# A nanobody interface with a DUF2187 domain-containing protein

A surface that interleaves hydrophobic, polar and charged side chains poses a chemical problem: a binder must cover the nonpolar patches without depriving their polar neighbours of hydrogen bonds. Such a site is found on the DUF2187 domain-containing protein from Lacticaseibacillus, approached here with a nanobody. All structures and outcomes come from computation, and none has been measured experimentally.

Target sequence: MDAITRDAIVACAANGNMEHDFIGQVVKVYENSALVQILEHHADDRMNARELLHQVVISLRQMTVMTPGRPAEEEAAEALESVG

Starting nanobody: QVQLQESGGGLVQAGGSLRLSCAASGSKFGLPYMGWYRQAPGKEREFVAGIAISGRTKYADSVKGRFTISRDNAKNTVYLQMNSLKPEDTAVYYCAVNLSSDYDEIHFEESEMDYWGQGTQVTVSS

Predicted structure:
Amino acid sequence: MDAITRDAIVACAANGNMEHDFIGQVVKVYENSALVQILEHHADDRMNARELLHQVVISLRQMTVMTPGRPAEEEAAEALESVG
Amino acid sequence: QVQLQESGGGLVQAGGSLRLSCAASGSKFGLPYMGWYRQAPGKEREFVAGIAISGRTKYADSVKGRFTISRDNAKNTVYLQMNSLKPEDTAVYYCAVNLSSDYDEIHFEESEMDYWGQGTQVTVSS
């Protein structure tokens, strides 16, 4: 089970903002969710993706890592450095 | 402002193999569609193979079973493994990307590609 970290490519489950599953890339990780750049989506979600400006906050529980992102150790180090 | 760098071309005898690579730089995010096209002297450029960020692939009929496309999403790099090469595979091979986010096989069409590489020569001697 790969950690969800910045730059990971993730399969995301449909939710209230996207009617179908989609592929995204993690931009920023929060405690229980992540901001995801929408990379590939069902054609029926074209307008939904456009309205979201191709970025959506989605629960970590609704995503599965397809391609690992930054190592968890590197992500943790960057989180400590971003005090502010 | 995506930049594409092909490598791996060269001279090979019929029946041989080559592996082409194309590294993309200048993109903040993973590239939705990456593909390979080729142009033989005096002919129109033609589709060879394409791969979506999801892993879905498409091949031209002339290369099915001989060529395999793959990608390394962490490196934004696409590969073309070319086996059982024939003289008719001789061409300049181009890497291309399409930034469209909705899935449709139309996005592998030449006219839909947003960025192109400079090409790498593949020559298959008989």

Numbering is sequential along each chain and follows no antibody scheme. In the starting model, the binder's CDR1 lies against target strand residues Gln25, Val27 and Gln37. CDR2 meets target Ile9, Ile23, Leu39 and Glu40, while CDR3 reaches His41 and the helical Arg46. Each mutant is built from, and compared with, the best design so far.

## Across the binder's loops

The first mutant combines F29W, G30A, A52L and D102F. In CDR1, Phe29 rests on target Gln25, Val27 and Gln37, and the Gly30 backbone hydrogen-bonds to Gln25. Ala52 in CDR2 grazes target Glu40, and Asp102 in CDR3 forms a salt bridge with target Arg46.

Predicted affinity increases, and all four substitutions are carried forward. Trp29 extends to target Leu39, Ala30 adds contact with Ile9, Leu52 lies against Glu40, and Phe102 covers His41, Ala43 and Arg46. The backbones of binder Ile53 and Ser54 now hydrogen-bond to target Glu40. Broader packing probably outweighs the lost salt bridges of binder Asp102 and Arg56, though no substitution can be credited alone.

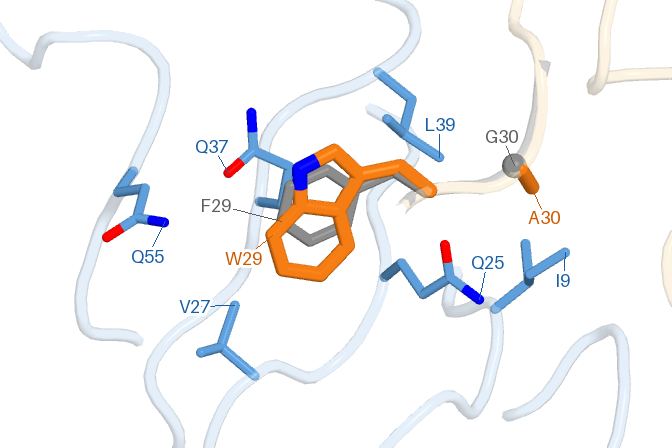
F29W and G30A near target Ile9, Gln25, Val27, Gln37 and Leu39, with old side chains gray, new ones orange and target residues blue. In every panel, a dashed line is a polar contact in that particular model; a bond that most other predictions lack is treated as absent in the text.

Next come S54K and Y103V. Ser54 hydrogen-bonds to target Glu40 through both backbone and side chain; Tyr103 lies along target Glu40, His41 and His42, pairing its backbone with His41. Predicted affinity decreases sharply, and the complex cannot be modelled reliably. Lysine may be too long despite its complementary charge, or valine too small to replace the ring.

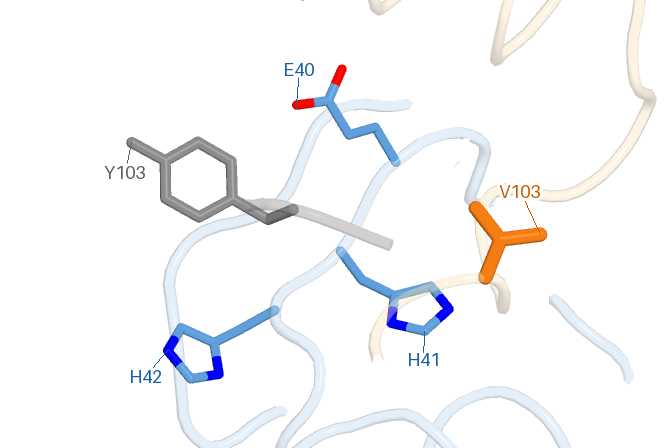
Y103V laid onto the earlier pose, with target Glu40, His41 and His42.

S100E replaces a CDR3 serine that only brushes target Leu39. This brings an increase in predicted affinity, and Glu100 is retained. It reaches target His41, lying against it and forming a hydrogen bond. Binder Tyr103 and Asp104 also gain hydrogen bonds to the backbones of target Asp21 and Ala43, respectively, and Glu105 meets Ala43. The longer side chain appears to settle the whole loop.

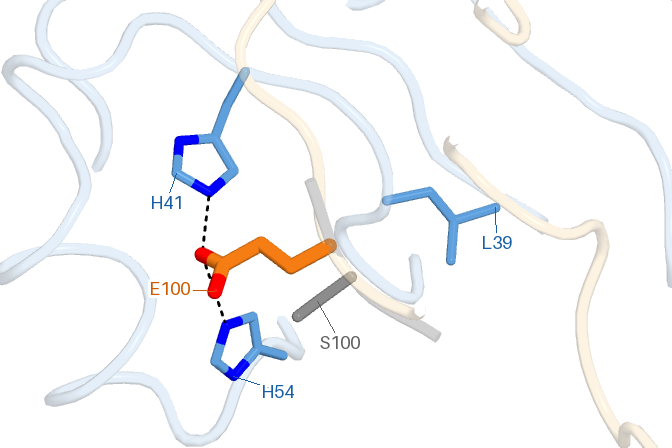
S100E with target Leu39, His41 and His54.

## Around target Leu39 and Glu40

A30G, L52F, S54H and E105D are introduced together. Beforehand, Ala30 touches target Ile9, Leu52 and Ser54 engage Glu40, and Glu105 contacts Ala43 and forms a salt bridge with Arg46. The decrease in predicted affinity is large. Gly30 loses Ile9, Phe52 scarcely reaches Glu40, and Asp105 has no stable partner. The new binder histidine meets target Ile23 and Met66 and bonds to Glu40, but the backbone bonds from positions 53 and 54 disappear. Added bulk may displace CDR2, compounding the losses from the shortened side chains.

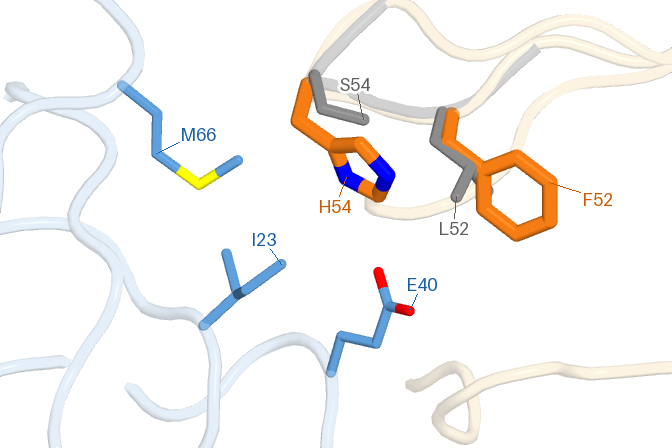
S54H and L52F with target Ile23, Glu40 and Met66, the old binder laid onto the new pose.

P32T and S101F alter a CDR1 proline resting on target Leu39 and a CDR3 serine whose backbone pairs with target His41. Predicted affinity decreases markedly. Thr32 keeps little contact with Leu39. Phe101 finds target Ile38, Leu39 and His54, but its backbone bond to His41 is gone, as is that residue's hydrogen bond with binder Glu100. The ring may gain its contacts by pulling CDR3 out of register.

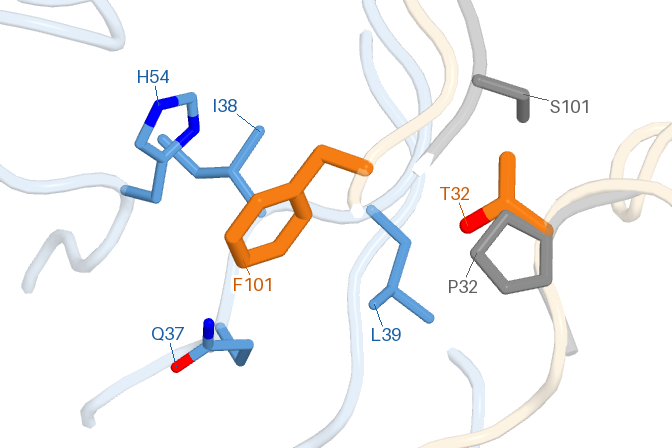
S101F and P32T with target Gln37, Ile38, Leu39 and His54, the old binder laid onto the new pose.

L52H puts a polar ring in place of the leucine lying against target Glu40. Here predicted affinity decreases. His52 hydrogen-bonds to Glu40, as does binder Ser101, but the backbones of binder Ile53 and Ser54 no longer do. The new bonds seem a poor exchange for those that held the CDR2 main chain.

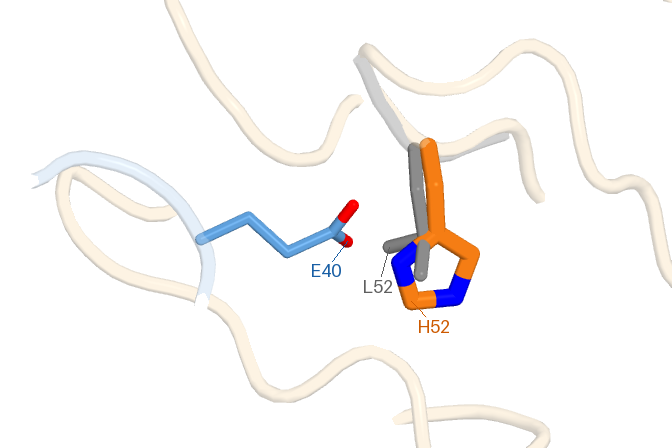
L52H with target Glu40.

The pair P32S and S54A changes the proline on target Leu39 and the serine bonded to target Glu40. The result is a decrease in predicted affinity. Ser32 retains contact with Leu39 and bonds to its backbone, whereas Ala54 merely skims Glu40. Loss of the hydroxyl at 54 is a plausible cause, as is loss of proline's rigidity.

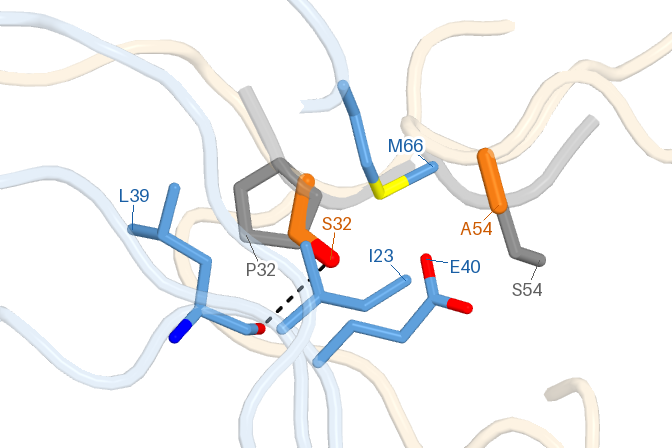
S54A and P32S with target Ile23, Leu39, Glu40 and Met66.

P32F accompanies Y103K, which replaces the tyrosine spanning target Glu40 to His42 and bonded to the Asp21 backbone. With these and Pro32's contact with target Leu39 at stake, predicted affinity decreases steeply. Phe32 shifts to Glu40, and Lys103 makes no lasting contact. Binder Asp104 gains a salt bridge with target Arg46, apparently too little to offset the loss of the tyrosine and proline contacts.

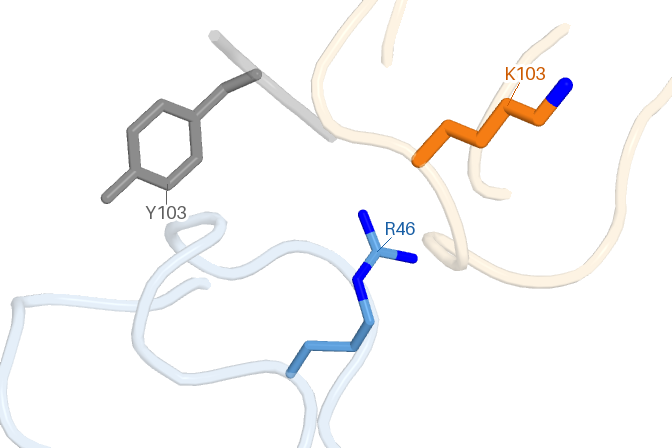
Y103K with target Arg46, the old binder laid onto the new pose.

W29Y and Y103D replace the tryptophan covering target Gln25, Val27, Gln37 and Leu39 and the tyrosine beside target His41. Predicted affinity decreases. Tyr29 covers less surface but hydrogen-bonds to target Gln37 and Gln55. Asp103 preserves the backbone pairing with His41, yet loses the bond to Asp21 and brings a negative charge close to Glu40, where repulsion is likely.

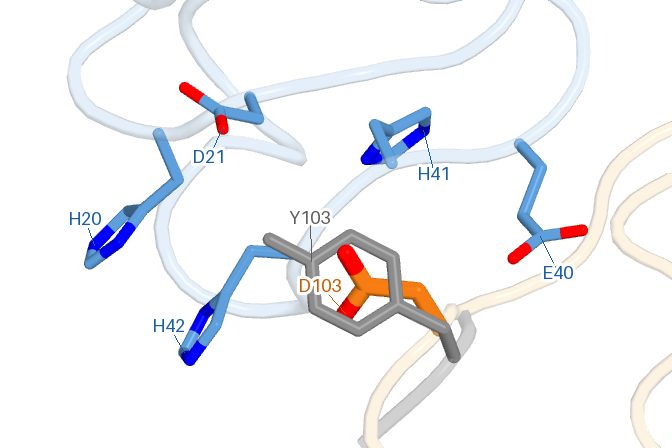
Y103D with target His20, Asp21, Glu40, His41 and His42.

## Binder Ile53 and the neighbouring loops

I53K changes a CDR2 residue that sits against target Ile23 and Leu39, with its backbone bonded to Glu40. A large decrease in predicted affinity follows, and no dependable binding geometry emerges. Although Glu40 is nearby, the side chain's own surroundings are hydrophobic and probably cannot accommodate a charge.

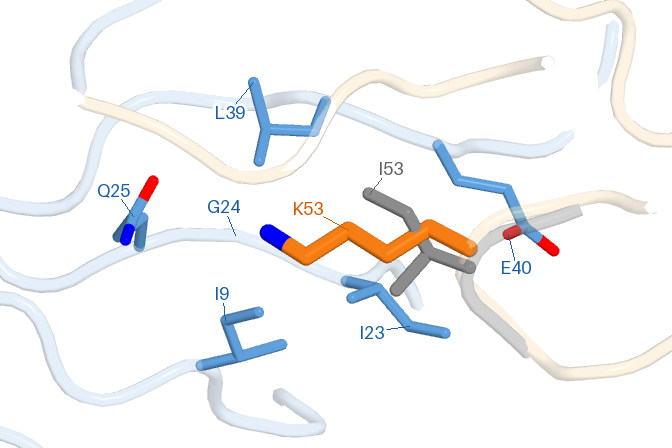
I53K laid onto the earlier pose, with target Ile9, Ile23, Leu39 and Glu40.

W29F and P32L alter two CDR1 residues that both touch target Leu39. Predicted affinity decreases substantially. Phe29 keeps target Gln25, Val27 and Gln37, while Leu32 moves to Glu40, so neither reaches Leu39. Binder Glu100 and Phe102 also lose their hold on target His41, suggesting that a disturbance in CDR1 spreads to CDR3.

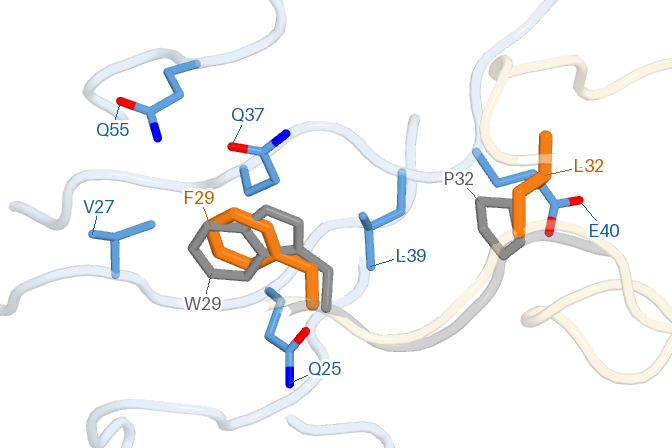
W29F and P32L with target Gln25, Val27, Gln37, Leu39 and Glu40.

P32V with S54A revisits the proline on target Leu39 and the hydroxyl bonded to target Glu40. The mutant shows a pronounced decrease in predicted affinity. Val32 touches both target residues, Ala54 keeps only its backbone bond, and binder Tyr103 loses target Asp21 and His42. Since the same alanine cost less alongside Ser32, valine probably adds to the damage despite being hydrophobic.

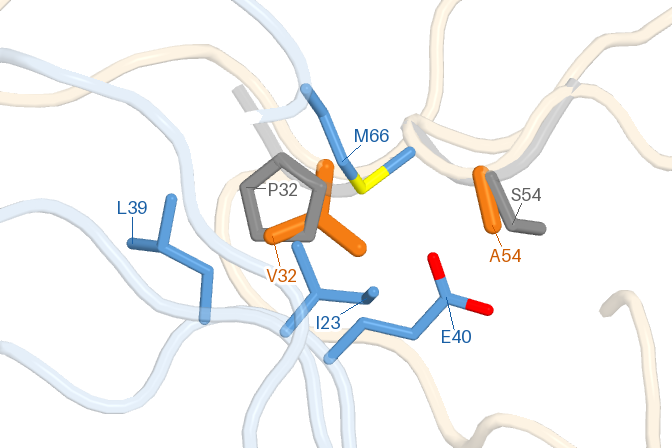
S54A and P32V with target Ile23, Leu39, Glu40 and Met66.

I53R and S101R place arginines where isoleucine meets target Ile23 and Leu39 and where serine pairs with the target His41 backbone. Predicted affinity decreases greatly, with no credible model of the complex. This agrees with I53K in arguing against positive charge at 53, though Arg101 may contribute.

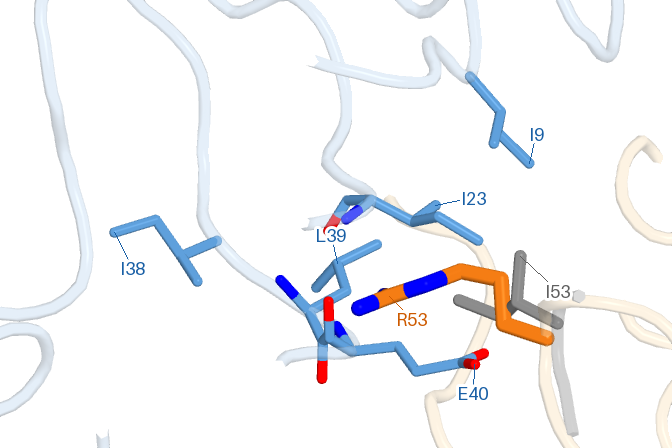
I53R laid onto the earlier pose, with target Ile9, Ile23, Leu39 and Glu40.

## Target His41 and the surface facing CDR1

E100H exchanges the glutamate that hydrogen-bonds to target His41. On its own, it decreases predicted affinity. Like the original serine, His100 only grazes target Leu39. Binder Tyr103 loses its bond to target Asp21, and Glu105 its contact with Ala43, supporting the inference that glutamate organizes CDR3.

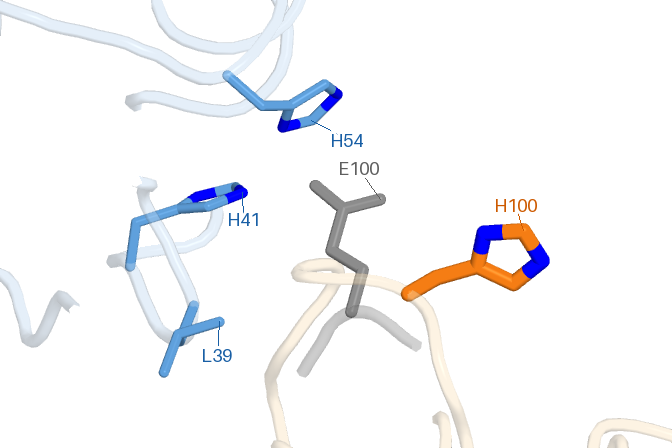
E100H with target Leu39, His41 and His54.

The following mutant carries W29T, A30N, F102I and E105L. Trp29 and Ala30 cover the target strands from Ile9 across to Leu39, while Phe102 and Glu105 contact target Ala43 and Arg46. Predicted affinity decreases by a wide margin. Thr29 retains only Gln37, Ile102 falls short of Arg46, and Leu105 has no persistent contact. Asn30 adds a hydrogen bond to target Gln25, which seems insufficient to replace the lost aromatic surface.

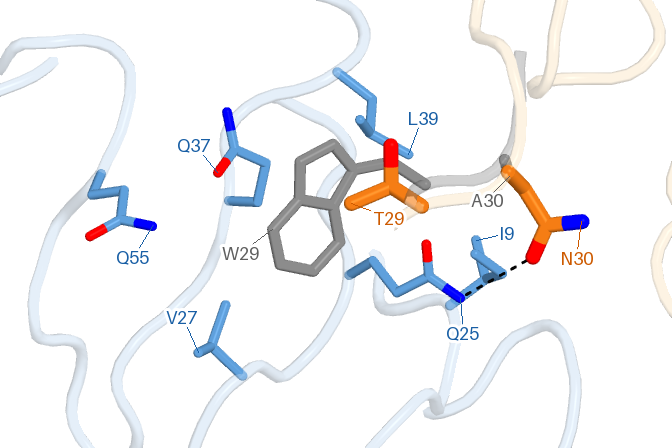
W29T and A30N with target Ile9, Gln25, Val27, Gln37 and Leu39.

W29Y now appears alone, replacing the indole that spans target Gln25, Val27, Gln37 and Leu39. Predicted affinity is essentially unchanged, and Trp29 stays. Tyrosine gives up Gln25 and Leu39 but hydrogen-bonds to target Gln37 and Gln55, apparently an even trade. This points to Y103D as the main liability when the two were combined.

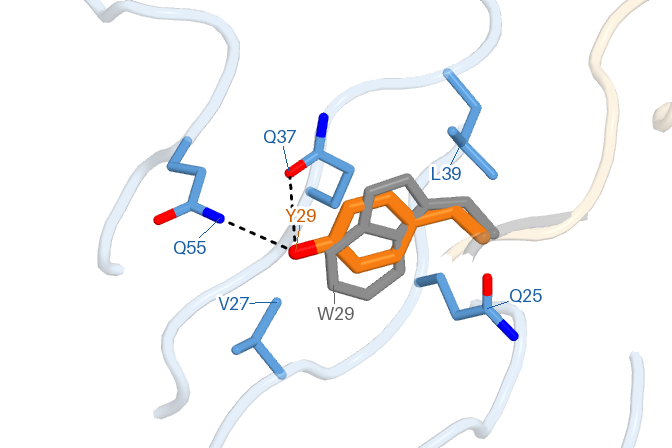
W29Y with target Gln25, Val27, Gln37, Leu39 and Gln55.

W29F and I53V shrink that same tryptophan and the isoleucine against target Ile23 and Leu39. There is no clear change in predicted affinity, and neither is adopted. Phe29 loses Leu39, while Val53 contacts target Ile9, Ile23, Leu39 and Glu40 without the backbone bond. Both positions seem to tolerate a smaller residue of similar character, implicating P32L in the earlier W29F pairing.

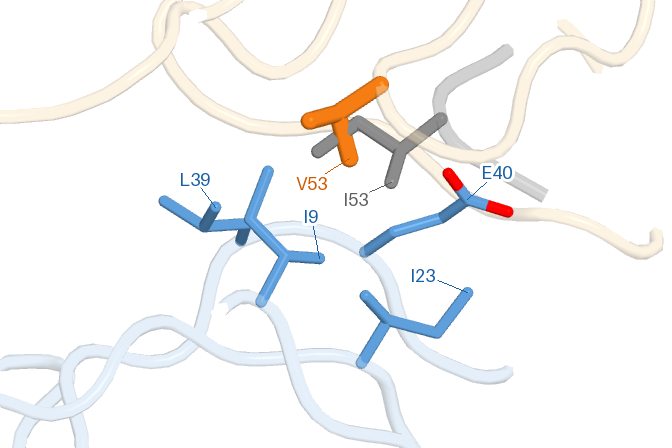
I53V with target Ile9, Ile23, Leu39 and Glu40.

## CDR2 and CDR3 along the target backbone

I53V is next joined by S101Y, changing the isoleucine on target Ile23 and Leu39 and the serine paired with target His41. This combination decreases predicted affinity. Val53 touches Ile9 and Leu39 but lacks the Glu40 bond. Tyr101 keeps the backbone pairing without adding contacts, and binder Asp104 loses its bond to target Ala43. As valine was tolerated before, bulk at 101 is the likelier cause.

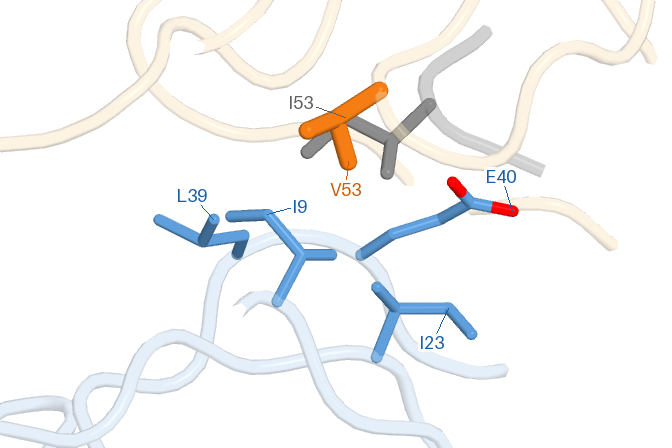
I53V with target Ile9, Ile23, Leu39 and Glu40.

S101A and F108I both lie in CDR3, where Ser101 bonds to target His41 through its backbone and Phe108 has no consistent target contact. Predicted affinity increases, and both substitutions are kept. Ala101 preserves the backbone pairing, and Ile108 likewise makes no stable contact. The contacts do not explain the gain, and neither substitution is tested alone.

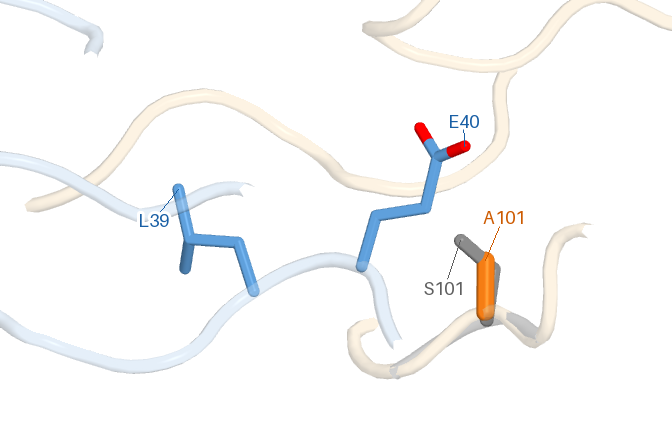
S101A with target Leu39 and Glu40.

## The resulting interface

This last mutant is the best design overall, carrying F29W, G30A, A52L, S100E, S101A, D102F and F108I. Its interface is modelled with confidence, and its predicted affinity is far higher than that of the starting nanobody.

Final nanobody: QVQLQESGGGLVQAGGSLRLSCAASGSKWALPYMGWYRQAPGKEREFVAGILISGRTKYADSVKGRFTISRDNAKNTVYLQMNSLKPEDTAVYYCAVNLEAFYDEIHIEESEMDYWGQGTQVTVSS

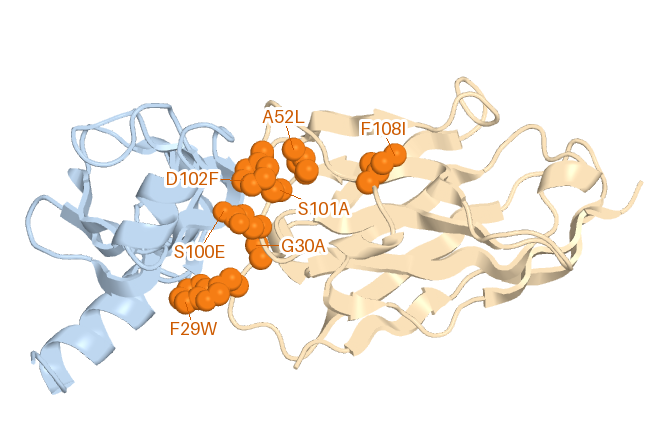
The final complex, with the target pale blue, the binder pale orange and side chains that differ from the start as orange spheres.

## What the target asks of a binder

The predictions favor a binder that hydrogen-bonds to target Glu40 and His41, largely through its backbone, and covers the surrounding surface. In CDR1, they favor an aromatic residue at 29 over target Val27 and Gln37, alanine at 30 beside Ile9, and proline at 32 against Leu39. In CDR2, they favor leucine at 52 and serine at 54 around target Glu40, with isoleucine or valine at 53 facing Ile23 and Leu39.

In CDR3, the preferred arrangement is glutamate at 100 for target His41, a small residue at 101, phenylalanine at 102 over Ala43 and Arg46, and tyrosine at 103 along Glu40 to His42. The evidence for 30, 32, 54 and 101 to 103 comes only from combined substitutions and is therefore less certain.

The predictions disfavor positive charge at 53, negative charge at 103, bulk at 54 or 101, and replacement of Pro32. New side-chain contacts are generally not expected to improve affinity if they cost the backbone hydrogen bonds to target Glu40 and His41.